Designing a nanobody against a HicB-like antitoxin

The surface this nanobody covers combines strands, their neighboring loops and one face of a helix. It belongs to the target, a Terriglobia protein containing a HicB-like antitoxin domain, whose sequence here may be only part of the whole. The structures are computed rather than measured, and whether binding rises, falls or holds is likewise a computational prediction.

Target sequence: MEHYQALFEPDRKAGGYVVTFPDFGYGVTQGETDEEAMDMAQDLLMLTIGDYIREGKQLPAPSRRRRAKFRCVLLPALQSAKVDLYTAFLAAGLKKAEFARRIGIPKTHIERLFSLRHHSRLDQIEAALRVLGKRLHVEVRPAA

Starting nanobody: EVQLVESGGGLVQAGGSLRLSCVASGIDIEKSLHAWYRQPPGNERDWVATIRKERTRYADSVKGRFTVSRDNAKNTLYLQMNSLEPEDTATYYCWDSRDRIWGQGTLVTVSS

Modelled complex:
Amino acid sequence: MEHYQALFEPDRKAGGYVVTFPDFGYGVTQGETDEEAMDMAQDLLMLTIGDYIREGKQLPAPSRRRRAKFRCVLLPALQSAKVDLYTAFLAAGLKKAEFARRIGIPKTHIERLFSLRHHSRLDQIEAALRVLGKRLHVEVRPAA
Amino acid sequence: EVQLVESGGGLVQAGGSLRLSCVASGIDIEKSLHAWYRQPPGNERDWVATIRKERTRYADSVKGRFTVSRDNAKNTLYLQMNSLEPEDTATYYCWDSRDRIWGQGTLVTVSS
């Protein structure tokens, strides 16, 4: 999954941060500490991408910003894999019903695969990706 | 059913004041972050202010002029807008972060 950057704007009067995602054009959260603001940013990103998925929209391309106030926000691995599945599905130009038929599952199970709230099994995500001619590649990298 | 309804918009002269209301139903405003956005004519929606618990934050363009507050008993958010400028002309929207819903908006027109 490509990484989105959030703007962490310090609030000098109240302390903490206001956090926004410039690539999406809407969505705001706040946190009282660095740790809380990042947790809230991850939650906001997940919910905002979830809006796009529910609406069948293509995700905006992530921009790269170098100023210190911009920080990468990572989704958990399962949600990142689901976003990659969704992106590959859109690029394939299939309708959900046709995609479900090619996988061999009910259409409602496709909705679960795309839902960032639903706990899908990794082998189900891999099976869906194989129908699209894709496979997951997993890396472990240093946290910073 | 979760719903947000804005009201209180209208025509006002520059330098004037308006108070917008956002009445929530089906959610408890005390438990969520809420925001005010505005959409100037022909433009994108811009963030204006947030409130979470007792913490309020504001866009630079409105700091010192706008105040967000809430009345938990009425399940209502407010945006007090003072020293209005023609650049504040927009449709104002209330947004709930938890349920990801918008109100239908209320138009504010500031005449010079």

Residues are numbered sequentially along each chain, not by an antibody scheme. All substitutions are in the binder, and each round is built on and compared with the best design so far.

1. What happens with threonine in place of Leu33, in CDR1, and proline in place of Arg55, in CDR2? The pair is expected to hurt badly and is dropped. Leu33 lies against the target's Val28, Thr29 and Gln30, while Arg55 forms a salt bridge to target Glu32 and a backbone hydrogen bond to Gln30. The variant has no reliable modelled position on the target, and this round cannot divide the blame.

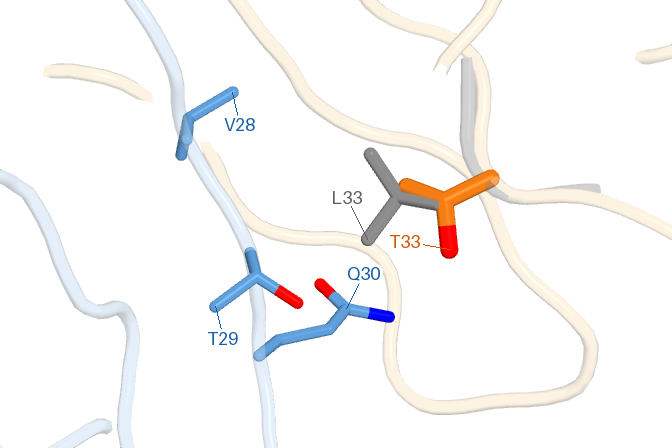
Threonine in place of Leu33, overlaid on the earlier pose near Val28, Thr29 and Gln30, with the old side chain gray, the new one orange and target residues blue. Here and below, any dashes link polar atoms that lie close in one sampled model; the description keeps to bonds found in a majority of the models.

2. How does proline in place of Arg52, in CDR2, fare? It is strongly disfavored by the calculation and is discarded. The arginine touches the target's Gln30 and pairs with Glu36, whereas the variant cannot be placed on the target with any certainty. Proline removes the charge and restricts the backbone, and either could be responsible.

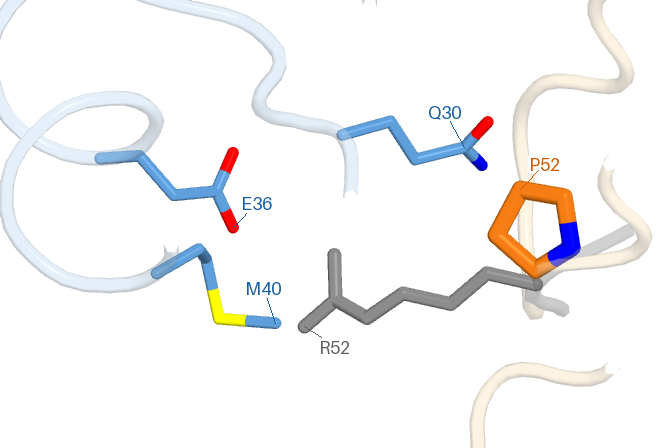
Proline in place of Arg52, overlaid on the earlier pose near target Gln30, Glu36 and Met40.

3. What does threonine in place of Leu33 do alone? The variant is expected to be a much weaker binder, so the starting design stays. Again no dependable complex emerges, which shows that this substitution suffices for such a loss. A small polar side chain is probably a poor cover for the target strand around Val28.

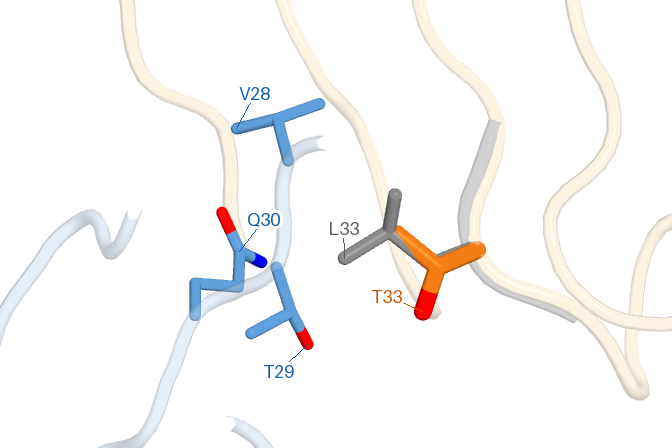
Threonine in place of Leu33, overlaid on the earlier pose beside target Val28, Thr29 and Gln30.

4. What is the effect of glutamine in place of His34, in CDR1? It is predicted to be helpful, and the variant becomes the best design so far. Neither residue keeps in steady touch with the target, so contacts do not explain the gain. An indirect effect on the nanobody's own shape is possible.

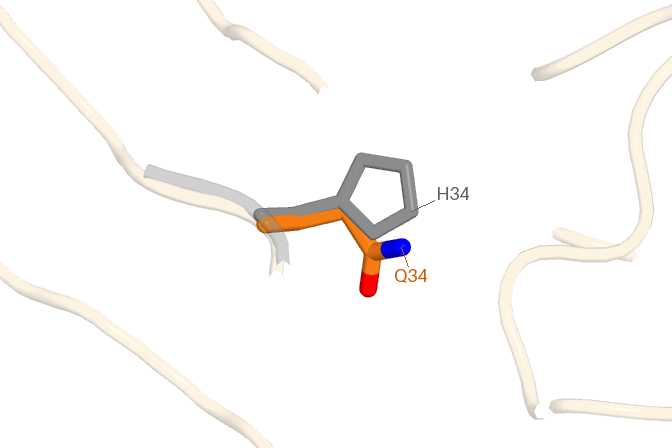
Glutamine in place of His34, with no target residue near enough to draw.

5. What follows from isoleucine in place of Arg52 and glutamate in place of Arg57, both in CDR2? They are expected to reduce affinity sharply and are not kept. Arg52 pairs with the target's Glu36, and Arg57 with its Asp11 and Glu32. No trustworthy pose is found for the variant. Removing two positive charges and adding a negative one beside these acids plausibly causes repulsion, though the two effects are not separated.

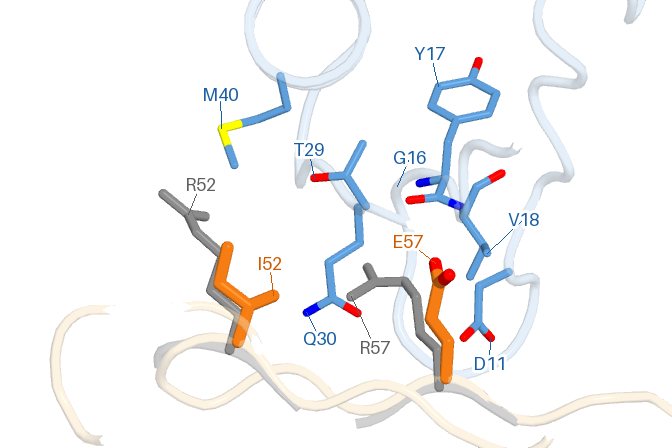
Isoleucine in place of Arg52 and glutamate in place of Arg57, overlaid on the earlier pose near target Asp11, Val18, Gln30 and Met40.

6. How does the design respond to tyrosine in place of Arg52 and glutamine in place of Arg100, in CDR3? This pair is strongly favored by the calculation, and both are carried forward. Tyr52 gives up the arginine's contacts with target Gln30 and Glu36 but stays against Met40. Gln100 loses the salt bridge to target Asp51, yet touches it and Leu47 and hydrogen-bonds to Thr48. Meanwhile the binder's Arg55 takes over target Glu36, and its Trp95 reaches Leu44. Neutral side chains may suit this partly nonpolar helix, but neither substitution can be credited alone.

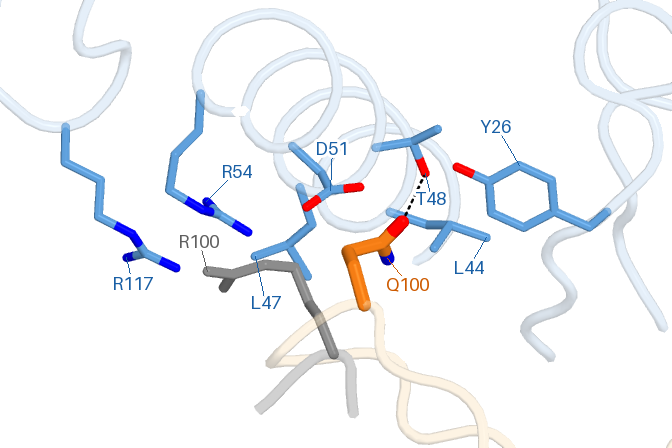
Glutamine in place of Arg100, near target Leu44, Leu47, Thr48 and Asp51.

7. What about proline in place of Leu33? It is predicted to be harmless but no improvement, so leucine stays. Proline touches the target's Met40 instead of Thr29 and Gln30. The binder's Tyr52 and Arg57 make new contacts with Gln30, while its Thr50 and Gln100 lose hydrogen bonds. Given the threonine result, nonpolar character may matter more here than length, although the surrounding design has changed since then.

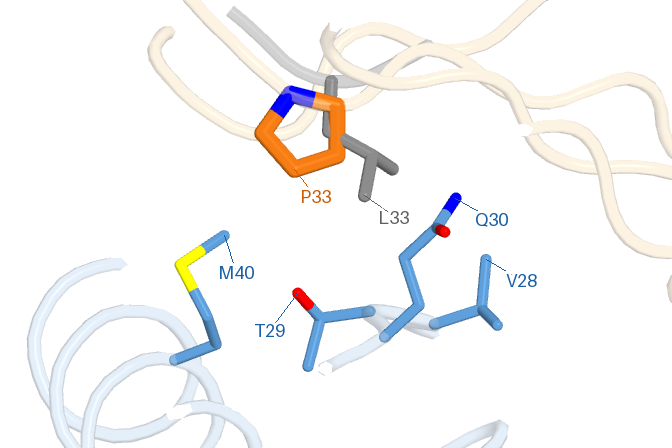
Proline in place of Leu33, near target Val28, Thr29, Gln30 and Met40.

8. Where does histidine in place of Arg55 lead? It is expected to hurt severely and is set aside. Arg55 now bridges to both Glu32 and Glu36 of the target, and with histidine the binding position becomes uncertain. Shorter and mostly uncharged at neutral pH, histidine probably cannot serve these two acids.

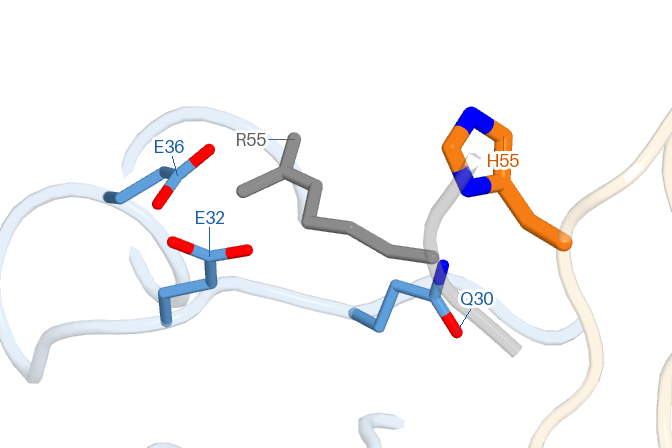
Histidine in place of Arg55, near target Gln30, Glu32 and Glu36.

9. What comes of phenylalanine in place of Ser97, in CDR3? The calculation disfavors it, and serine remains. Serine only grazes the target's Leu44 and Leu47, whereas the ring presses against both and against Thr29, Met40 and Asp43. However, the binder's Gln100 loses its hydrogen bond to target Thr48. The bulk may shift CDR3 or crowd the acidic Asp43, so more contact need not mean a better fit.

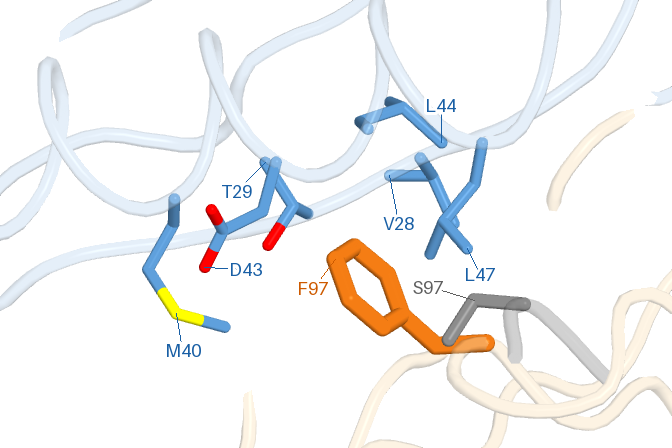
Phenylalanine in place of Ser97, among target Thr29, Met40, Asp43, Leu44 and Leu47.

10. How does isoleucine in place of Thr50, in CDR2, compare? It is expected to enhance affinity and joins the best design so far. Threonine touches the target's Val28 and hydrogen-bonds to Gln30; isoleucine gives up that bond and covers both Val18 and Val28. The binder's Arg57 loses its bridge to target Glu32 but gains hydrogen bonds to Gln30 and the Gly31 backbone, while Leu33 and Arg55 lose contacts with Gln30. A nonpolar side chain probably suits the two valines better.

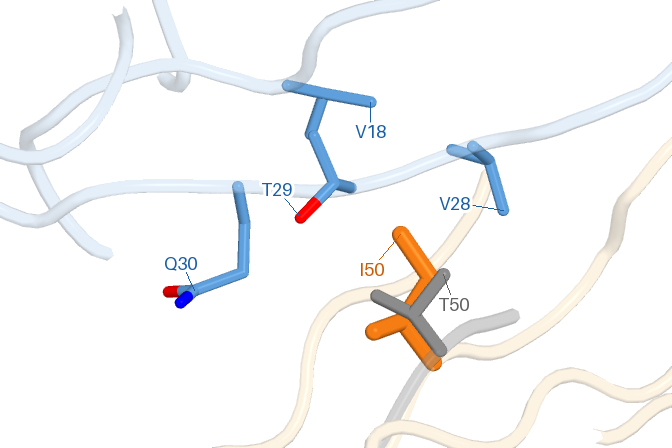
Isoleucine in place of Thr50, beside target Val18, Val28 and Gln30.

11. What does phenylalanine in place of Arg55 bring? It is predicted to be very harmful and is rejected. The model no longer settles on a convincing complex. Phenylalanine has bulk but cannot form arginine's salt bridges to the target's Glu32 and Glu36. Together with histidine, it suggests that this site needs positive charge on a long side chain.

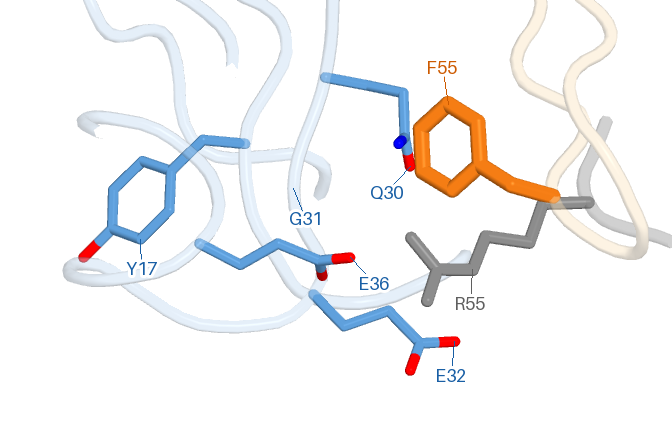
Phenylalanine in place of Arg55, overlaid on the earlier pose near target Gln30, Glu32 and Glu36.

12. What happens with leucine in place of Arg57? A much weaker binder is expected, so arginine is retained. Leucine still touches the target's Asp11, Val18 and Gln30, but loses the salt bridge to Asp11 and the hydrogen bonds to Gln30 and the backbones of Gly15 and Gly31. The binder's Arg55 also leaves its two glutamate partners for the Gly15 backbone. Arginine's charged tip seems to organize this whole corner.

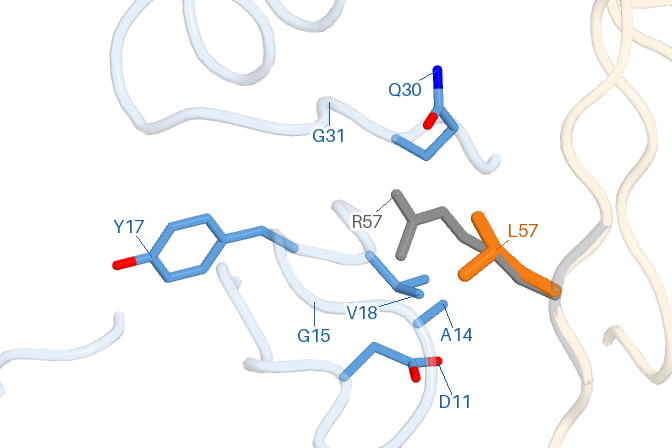
Leucine in place of Arg57, near target Asp11, Gly15, Val18, Gln30 and Gly31.

13. How does isoleucine in place of Trp95, in CDR3, fare? It is expected to reduce affinity and is not adopted. Tryptophan spans the target's Gly27, Val28 and Leu44, while isoleucine makes no lasting contact. The binder's Gln100 also comes away from target Leu47 and Asp51, and its Lys63 from Asp11, though Tyr37 gains a hydrogen bond to the Val28 backbone. The broad ring is probably needed to reach from strand to helix.

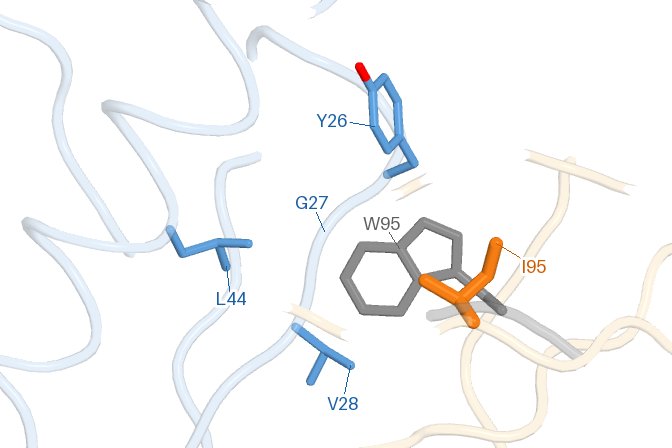
Isoleucine in place of Trp95, near target Tyr26, Gly27, Val28 and Leu44.

14. What is the result of leucine in place of Tyr52 and proline in place of Arg55? The combination is expected to hurt greatly, and neither is kept. Neither new residue holds on to the target, so the contact with its Met40 and the bridges to Glu32 and Glu36 disappear. The binder's Arg57 also loses its bond to the Gly31 backbone. Losing Arg55 could account for this, leaving the effect of leucine uncertain.

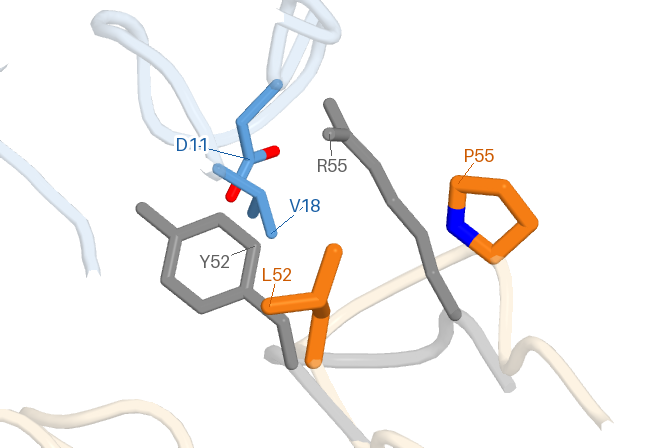
Leucine in place of Tyr52 and proline in place of Arg55, with the old binder overlaid on the new pose near target Asp11 and Val18.

15. What is the effect of leucine in place of Arg98, in CDR3? Predicted affinity is about unchanged, and arginine stays. Arginine just brushes the target's Leu47, and leucine rests against it more fully. The chemistry matches, but this position appears to be too peripheral to matter much.

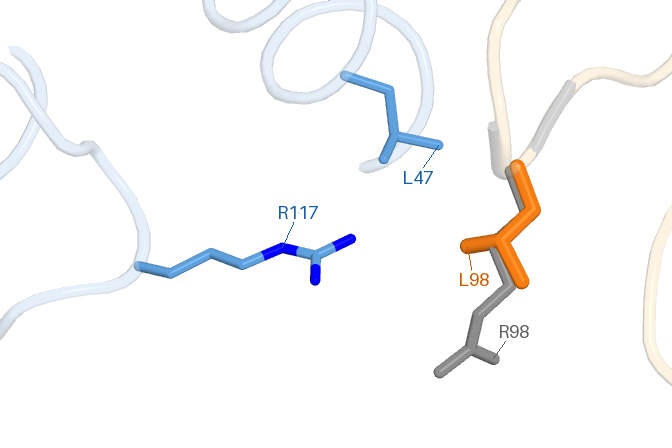
Leucine in place of Arg98, near target Leu47 and Arg117.

16. What follows from isoleucine in place of Arg57 and tyrosine in place of Ser97? The pair is predicted to be harmful and is dropped. Ile57 touches the target's Asp11, Val18 and Gln30 without arginine's polar bonds, and the binder's Arg55 again abandons Glu32 and Glu36. Tyr97 lies along the target helix, hydrogen-bonding to Asp43 and the backbones of Met40 and Leu44. The loss is milder than with Leu57, so tyrosine may compensate in part, but it is not tested alone.

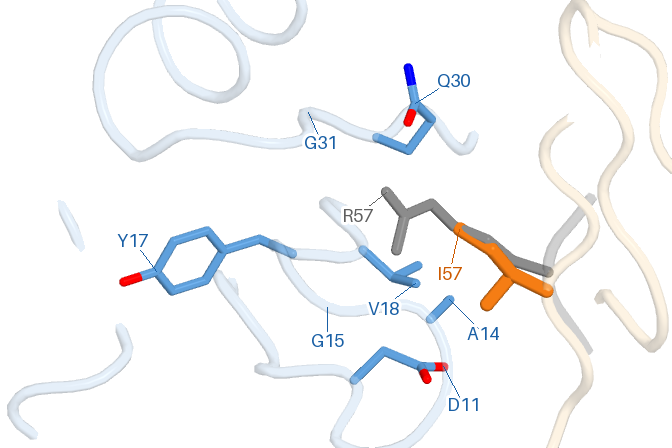
Isoleucine in place of Arg57, near target Asp11, Gly15, Val18, Gln30 and Gly31.

The best design overall comes from round 10. It carries Gln34, Ile50, Tyr52 and Gln100, has a confidently modelled interface and is expected to be a much stronger binder than the starting nanobody.

Final sequence: EVQLVESGGGLVQAGGSLRLSCVASGIDIEKSLQAWYRQPPGNERDWVAIIYKERTRYADSVKGRFTVSRDNAKNTLYLQMNSLEPEDTATYYCWDSRDQIWGQGTLVTVSS

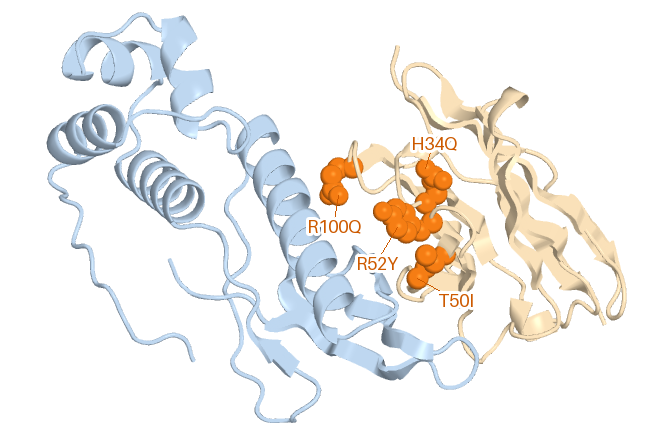
The final complex, with the target pale blue, the binder pale orange and the substituted side chains as orange spheres.

Against this target, the predictions favor arginines at binder positions 55 and 57, the first facing the target's Glu32 and Glu36, the second its Asp11, Gln30 and nearby backbone. They favor nonpolar cover for the target's strands: isoleucine at 50 over Val18 and Val28, leucine or proline at 33, and tryptophan at 95 reaching across to Leu44. The binder's framework residues Tyr37, Trp47 and Trp102 also meet this surface, but are not varied.

Along the target's helix, tyrosine at 52 and glutamine at 100 are favored as a pair. Glutamine is preferred at 34 for no evident reason, and position 98 accepts arginine or leucine. The predictions argue against removing the charge at 55 or 57, shrinking Trp95, and placing threonine at 33, proline at 52 or phenylalanine at 97.